User: The target is ketohydroxyglutarate aldolase from Accumulibacter sp.

Target sequence: MDEAQVQSVIVTIDDAHLADIQSVAHRLGAAGLQVSRVMSTIGIIAGRAPASSIAHLKAVRGVLEIEADREMHAFGGAE

Starting binder: QNSRSLSFRSHRRVLLRIKERLREAGERAGDPEGAEKFVRVLTRRLERGLPLEVVDFIVEKVLENPEDFAAVRREFFRDQ

Predicted structure:
Amino acid sequence: MDEAQVQSVIVTIDDAHLADIQSVAHRLGAAGLQVSRVMSTIGIIAGRAPASSIAHLKAVRGVLEIEADREMHAFGGAE
Amino acid sequence: QNSRSLSFRSHRRVLLRIKERLREAGERAGDPEGAEKFVRVLTRRLERGLPLEVVDFIVEKVLENPEDFAAVRREFFRDQ
């Protein structure tokens, strides 16, 4: 059940780990990130995680930054 | 004003990475002008909400065929 304070996040992978981004994705998954997509060309891993896990996920080797992922519905979503 | 929420505009680091890779590919292909046009169009579309996974796919296609910047641009950004 993933209704408890889970948020969508965007994880930016540092340049040194772009070639091995799948290993970073695996480590993030082991640390509690529910990986939704690995965007290996631009160096982004998208997923879902409890807000309380974000600090721990930032410590994973290869992670440059984690940001909350805002859903874009500019023409049909809430403003 | 969206500093606490993600937006595609807050993905500045990713955008700079994309620009660098496309410009390098343009130099290698001998078409730096084509690469610059692609960067401008992609940047504008990302600012207007083009999803990151679509950006990833488009950049991958350009990098696979760098001689074809104009063709890939037309395929995905018909109005450019």

Model: All structures and outcomes here are model predictions rather than experimental measurements.

User: What happens on changing the binder's glutamate 53 to alanine?

Model: The substitution is predicted to be harmless, and the starting design remains the baseline. In helix 3, Glu53 lies against target Arg37 and Met39. Alanine keeps only the Arg37 contact, at no evident cost in this design.

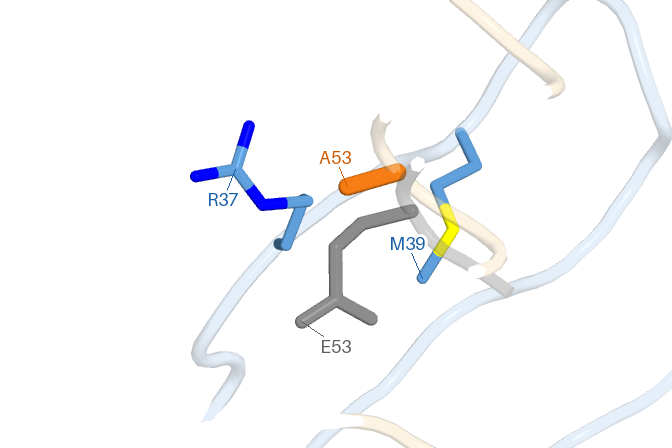
Glutamate 53 to alanine near target Arg37 and Met39, with the old side chain gray, the new one orange and target residues blue. Each close-up shows one of several predicted models, with close polar atoms joined by dashes; some don't hold up in repeat predictions, and the text doesn't count them.

User: What about arginine 17 to tyrosine with valine 59 to threonine?

Model: Predicted affinity decreases sharply. Arg17, in helix 1, hydrogen-bonds to the backbone of target Ile13 and Ile42 and forms a salt bridge with Asp15, while binder Val59 rests on target Thr41. The mutant cannot be placed reliably. Losing arginine's charge and bonds is a plausible cause, but either substitution could contribute.

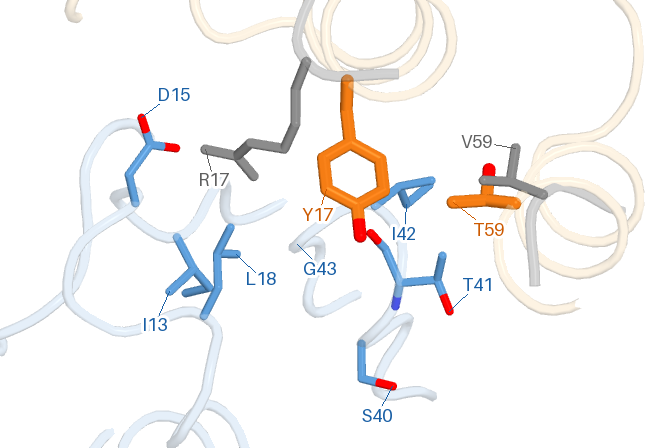
Arginine 17 to tyrosine and valine 59 to threonine, overlaid on the earlier pose, near target Ile13, Asp15, Thr41 and Ile42.

User: And leucine 52 to threonine?

Model: This mutant is far less likely to bind, by the model. Leu52, in helix 3, sits against target Ile10, Met39 and Ile42. No dependable pose emerges with threonine, which is probably too short and polar for that hydrophobic patch.

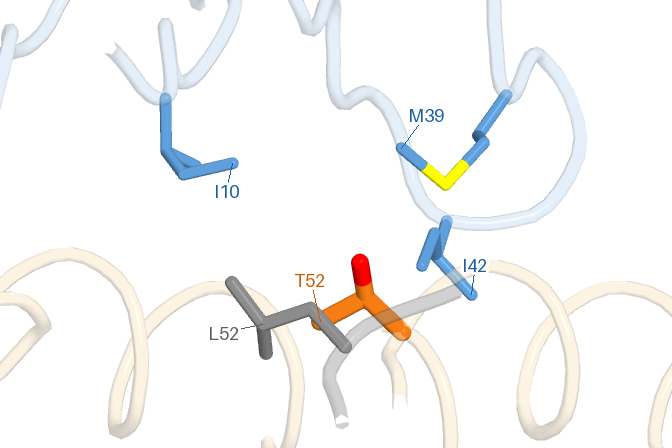
Leucine 52 to threonine beside target Ile10, Met39 and Ile42.

User: How does serine 5 to arginine with arginine 21 to asparagine fare?

Model: Predicted affinity increases, making this the new baseline. In the binder's opening loop, Arg5 grazes target Glu67, where serine had no lasting contact. Asn21 keeps arginine's hydrogen bond to the target's Thr41 backbone. The binder shifts, gaining a salt bridge from its Arg13 to target Asp15 and packing against target Thr12 and Leu64, while giving up some around Thr41 and Ile42. Neither substitution can take sole credit.

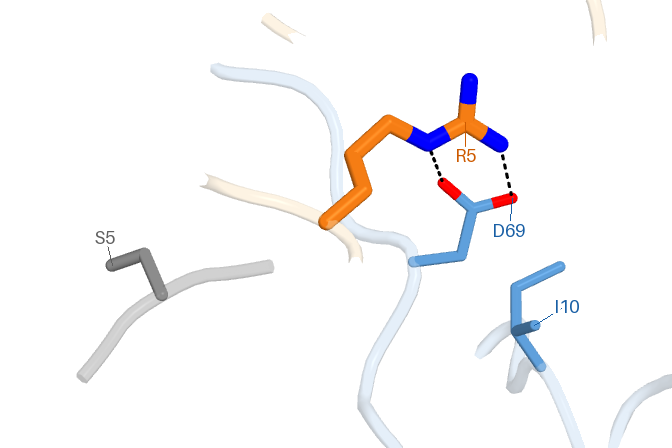
Serine 5 to arginine near target Ile10 and Asp69, with the old binder overlaid on the new pose.

User: What does serine 10 to aspartate with glutamate 60 to lysine do?

Model: The pair scores below the baseline. Ser10, in helix 1, hydrogen-bonds to target Thr12 and Glu67. Aspartate touches Glu67 but makes neither bond, and the pose moves. Binder residue 60 meets target Thr41 either way. Repulsion between aspartate and Glu67 is plausible, though the lysine may also matter.

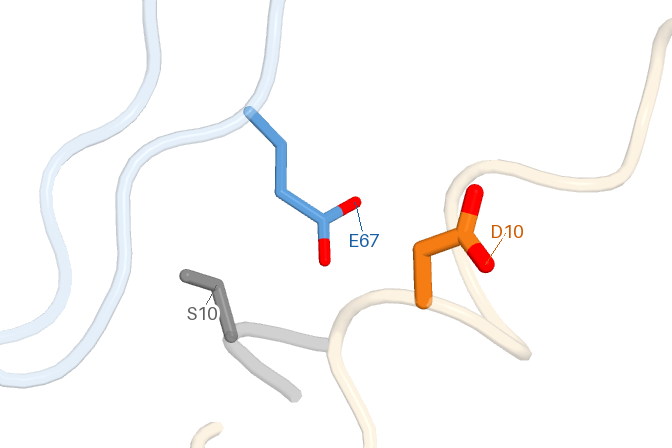
Serine 10 to aspartate near target Glu67, with the old binder overlaid on the new pose.

User: What about arginine 17 to lysine?

Model: It is predicted to be harmful. Lysine retains the salt bridge to target Asp15 and the bond to Ile13's backbone, but loses Leu18 and Ile42 as the binder repositions. Positive charge alone seems insufficient: arginine's broad guanidinium group can bond to several partners at once.

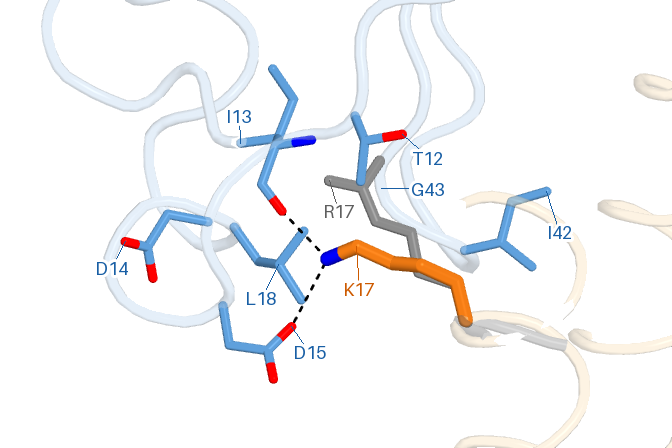
Arginine 17 to lysine near target Ile13, Asp15, Leu18 and Ile42, with the old binder overlaid on the new pose.

User: And serine 10 to threonine?

Model: Predicted affinity increases greatly, and this mutant becomes the baseline. Thr10 hydrogen-bonds to target Glu65 and Glu67, replacing serine's bonds to Thr12 and Glu67. Binder Arg5 also gains a backbone bond with target Arg70 and contact with Met72. Threonine keeps the hydroxyl and adds a methyl group, which may steady it against the target's strand.

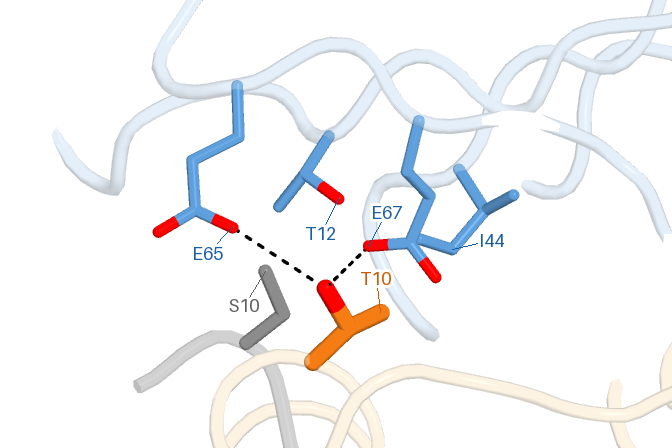
Serine 10 to threonine among target Thr12, Ile44, Glu65 and Glu67.

User: What does glutamate 53 to alanine do on this baseline?

Model: Here predicted affinity decreases, so Glu53 stays. Alanine again keeps target Arg37 and loses Met39, but now the binder's opening loop also loses contacts with target Ile10, Arg70 and Met72. A substitution tolerated in one design can evidently be costly in a close relative.

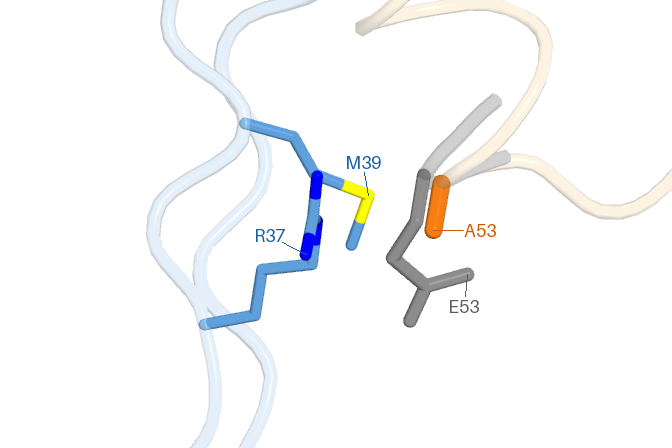
Glutamate 53 to alanine beside target Arg37 and Met39.

User: How about threonine 10 to asparagine?

Model: The mutant scores far below the baseline. Asparagine still bonds to target Glu67 but only leans against Glu65, and the binder's opening loop loses contacts with target Ile10, Arg70 and Met72. A compact hydroxyl side chain seems to fit here better than a longer amide.

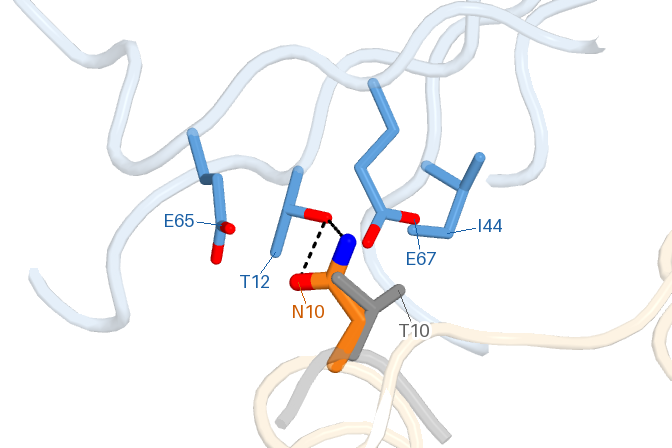
Threonine 10 to asparagine among target Thr12, Ile44, Glu65 and Glu67.

User: What comes of valine 39 to alanine with arginine 78 to proline?

Model: Together they are predicted to be helpful, and both join the baseline. Binder position 39 is in helix 2 and position 78 in the closing loop. Neither holds a steady target contact before or after, so the contacts do not explain the gain.

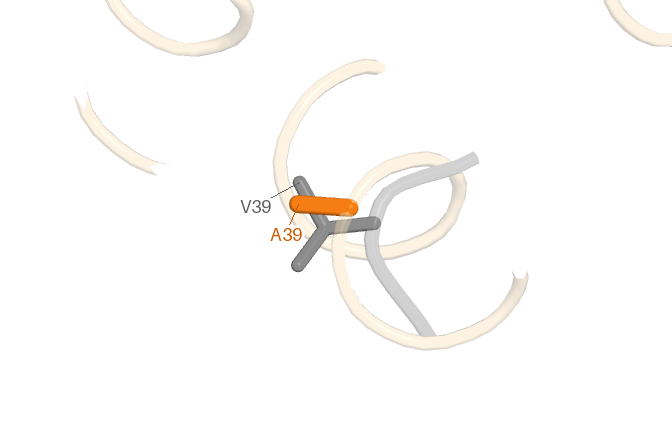
Valine 39 to alanine, with no target residue near enough to draw.

User: And asparagine 2 to glutamine with valine 14 to phenylalanine?

Model: Binding becomes much less likely, by the model. Val14, in helix 1, nestles against target Ile42 and Ile44, whereas phenylalanine meets only Ile44. Binder residue 2 merely trades a faint contact with target His73 for one with Glu71. The ring may be too bulky for this patch, although its effect is not isolated.

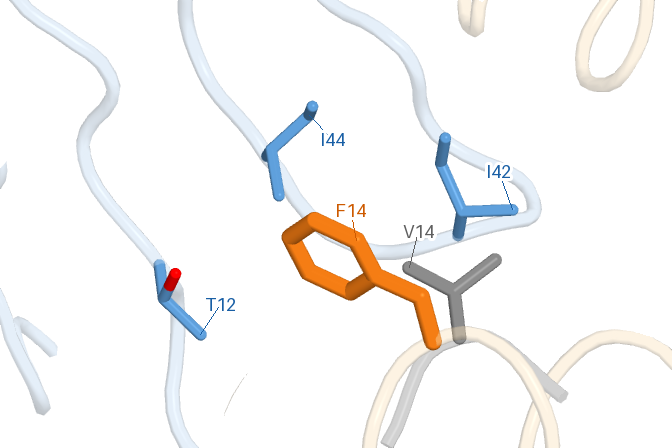
Valine 14 to phenylalanine near target Thr12, Ile42 and Ile44.

User: What about asparagine 21 to isoleucine?

Model: Predicted affinity decreases steeply. Asn21, in helix 1, hydrogen-bonds to the backbone of target Thr41. Isoleucine's side chain cannot make that bond and hardly reaches Thr41. Binder Asp56 also exchanges bonds to target Ser40 and Thr41 for one to Ile42. This target loop appears to need a hydrogen-bond donor here.

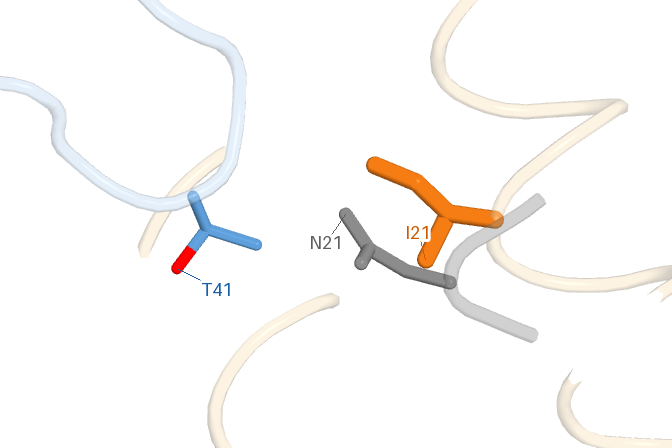
Asparagine 21 to isoleucine beside target Thr41.

User: How does serine 3 to tyrosine fare?

Model: It scores about level with the baseline and is not kept. Ser3, in the opening loop, brushes target Arg70 and Glu71. Tyrosine lies against target Met72 and bonds to it backbone to backbone, as binder Gln1 now does with target Ala74. Extra contacts at this end need not raise predicted affinity.

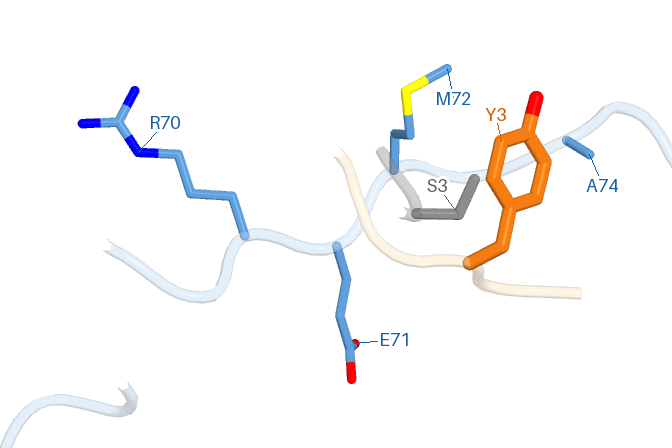
Serine 3 to tyrosine near target Arg70, Glu71, Met72 and Ala74.

User: And asparagine 2 to glutamine with glutamate 60 to glutamine?

Model: The pair is predicted to be harmless, leaving the baseline unchanged. Binder residue 2 skims target Glu71 and Met72 instead of His73, and Gln60, in helix 3, meets target Thr41 more fully than glutamate. Tolerance of Gln2 here points toward Phe14 as the trouble in the earlier pair.

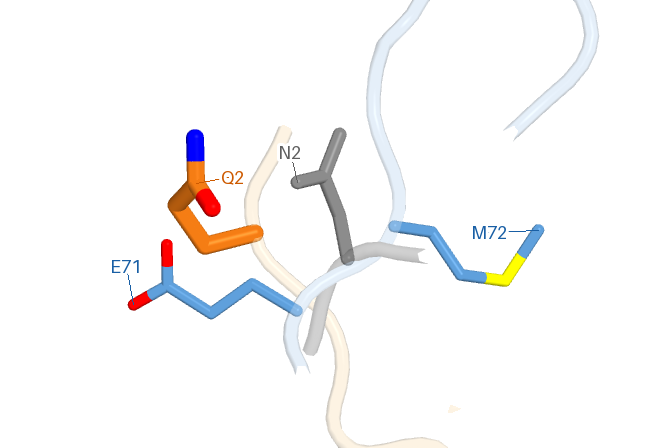
Asparagine 2 to glutamine near target Glu71 and Met72, with the old binder overlaid on the new pose.

User: What about arginine 4 to asparagine with arginine 17 to methionine?

Model: This is predicted to be very harmful. Binder Arg4 contacts target Ile10 and forms a salt bridge with Asp69, while asparagine only grazes Arg70. Met17 keeps contact with target Leu18 and Ile42 but loses the Asp15 salt bridge and the backbone bonds to Ile13, Ile42 and Gly43. Both polar anchors disappear, so their shares of the loss are unclear.

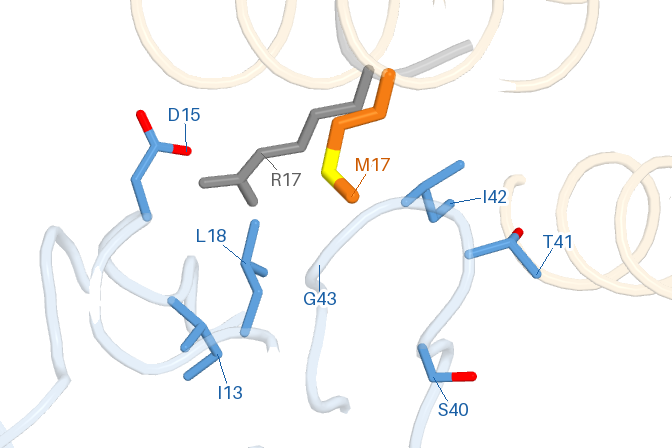
Arginine 17 to methionine near target Ile13, Asp15, Leu18, Ile42 and Gly43.

User: What does glutamine 1 to asparagine with valine 59 to alanine do?

Model: It scores far below the baseline. Binder residue 1 has no stable contact in either form. Val59, in helix 3, rests on target Thr41, which alanine scarcely reaches, and binder Asp56 loses bonds to target Ser40 and Thr41. Valine's bulk may help seat the helix against this loop, though it is not changed alone.

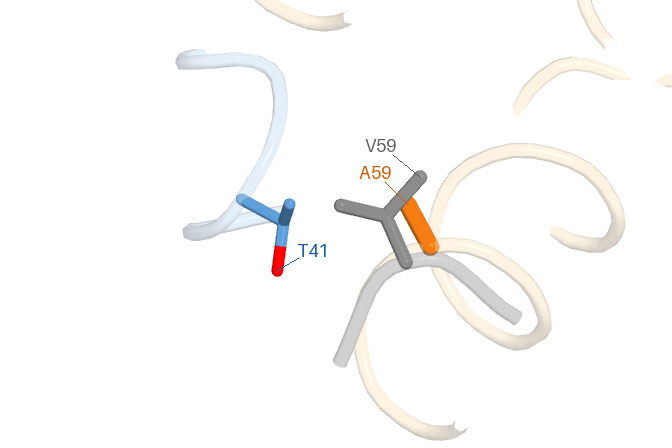
Valine 59 to alanine beside target Thr41.

User: And asparagine 21 to arginine with lysine 37 to arginine?

Model: By the model, this mutant is less likely to bind. Arg21 keeps the bond to the target's Thr41 backbone and adds one to Ser40, but binder Arg17 loses its packing against target Ile42. Binder residue 37, in helix 2, has no steady contact either way. The longer side chain at 21 may disturb Arg17, though the pairing leaves that uncertain.

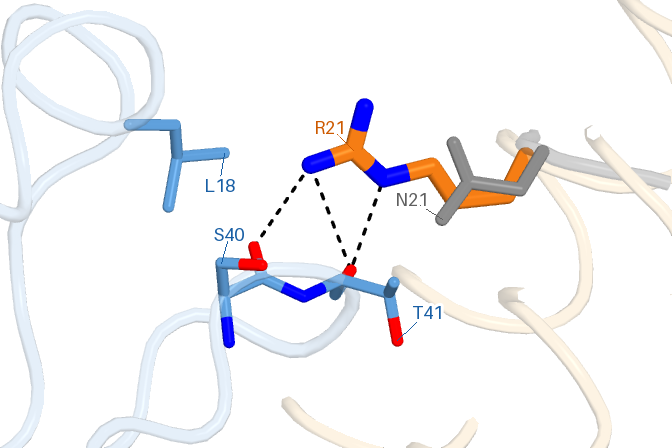
Asparagine 21 to arginine near target Leu18, Ser40 and Thr41.

User: How about serine 3 to arginine with arginine 9 to histidine?

Model: Predicted affinity is essentially unchanged, and the baseline stands. Arg3, like serine, only brushes the target around Arg70 and Glu71. In helix 1, histidine gives up Arg9's salt bridge to target Glu65, suggesting that this bridge is dispensable.

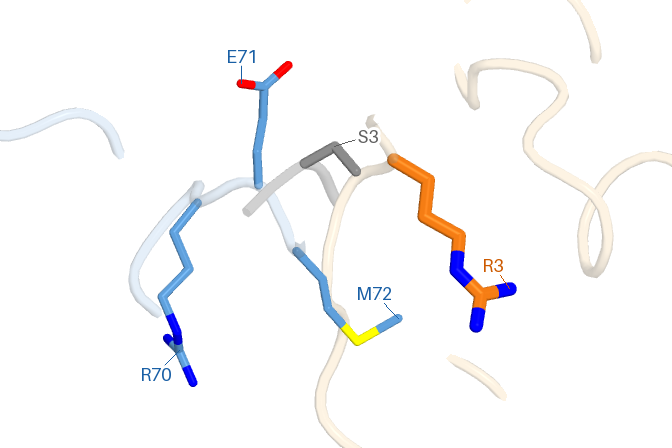
Serine 3 to arginine near target Arg70, Glu71 and Met72.

User: What about arginine 4 to valine with arginine 13 to glutamine?

Model: Predicted affinity decreases. Valine loses Arg4's contact with target Ile10 and salt bridge to Asp69, only skimming Ala68 and Arg70. Gln13, in helix 1, touches target Leu64 as arginine does. The lost Arg4 contacts are the likelier cause, but Gln13 may contribute.

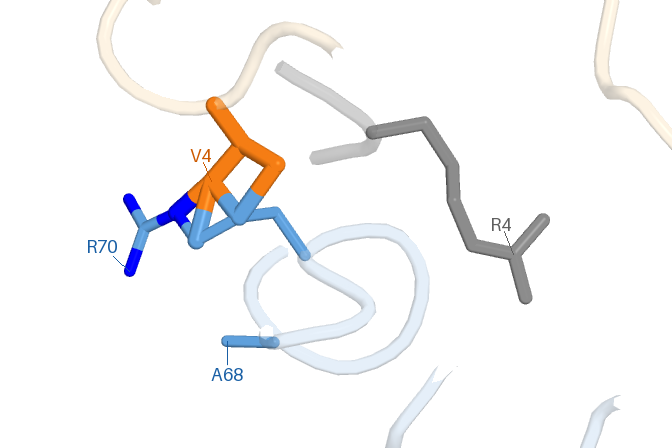
Arginine 4 to valine near target Ala68 and Arg70, with the old binder overlaid on the new pose.

User: Which design is best overall?

Model: The current baseline, which scores far above the start. It carries serine 5 to arginine, serine 10 to threonine, arginine 21 to asparagine, valine 39 to alanine and arginine 78 to proline.

Final binder: QNSRRLSFRTHRRVLLRIKENLREAGERAGDPEGAEKFARVLTRRLERGLPLEVVDFIVEKVLENPEDFAAVRREFFPDQ

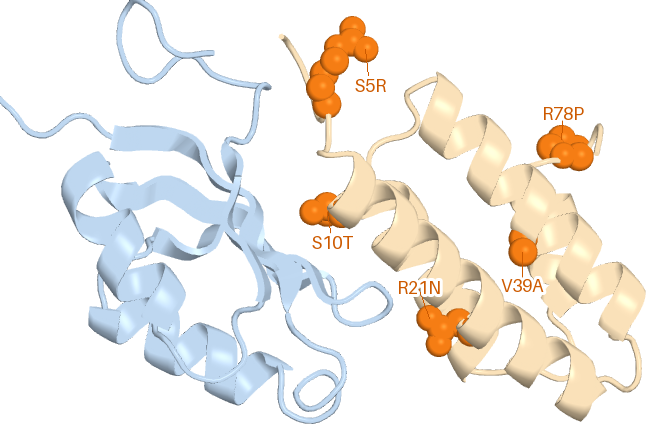
The final complex, with the target pale blue, the binder pale orange and side chains that differ from the start as orange spheres.

User: What does this target want from a binder?

Model: The predictions favor well-fitted polar anchors around a hydrophobic center. On the binder, that means arginine at 17 for target Asp15 and the nearby backbone, threonine at 10 for target Glu67, and asparagine at 21 for the target's Thr41 backbone. Arginine at 4, facing target Asp69, also appears useful, though the evidence comes from paired substitutions.

For packing, they favor leucine at 52 against target Met39 and Ile42, and glutamate at 53 along target Arg37 and Met39. Paired substitutions also support valine at 14 against target Ile42 and Ile44, and valine at 59 against target Thr41. Binder Asp56 bonds to target Ser40 and Thr41 but is never varied, while binder positions 2, 3 and 9 look tolerant.

The predictions argue against replacing binder Arg17, even with lysine, and against asparagine at 10, isoleucine at 21 or threonine at 52. Less certainly, they disfavor a negative charge at 10, a bulky ring at 14 and a smaller side chain at 59.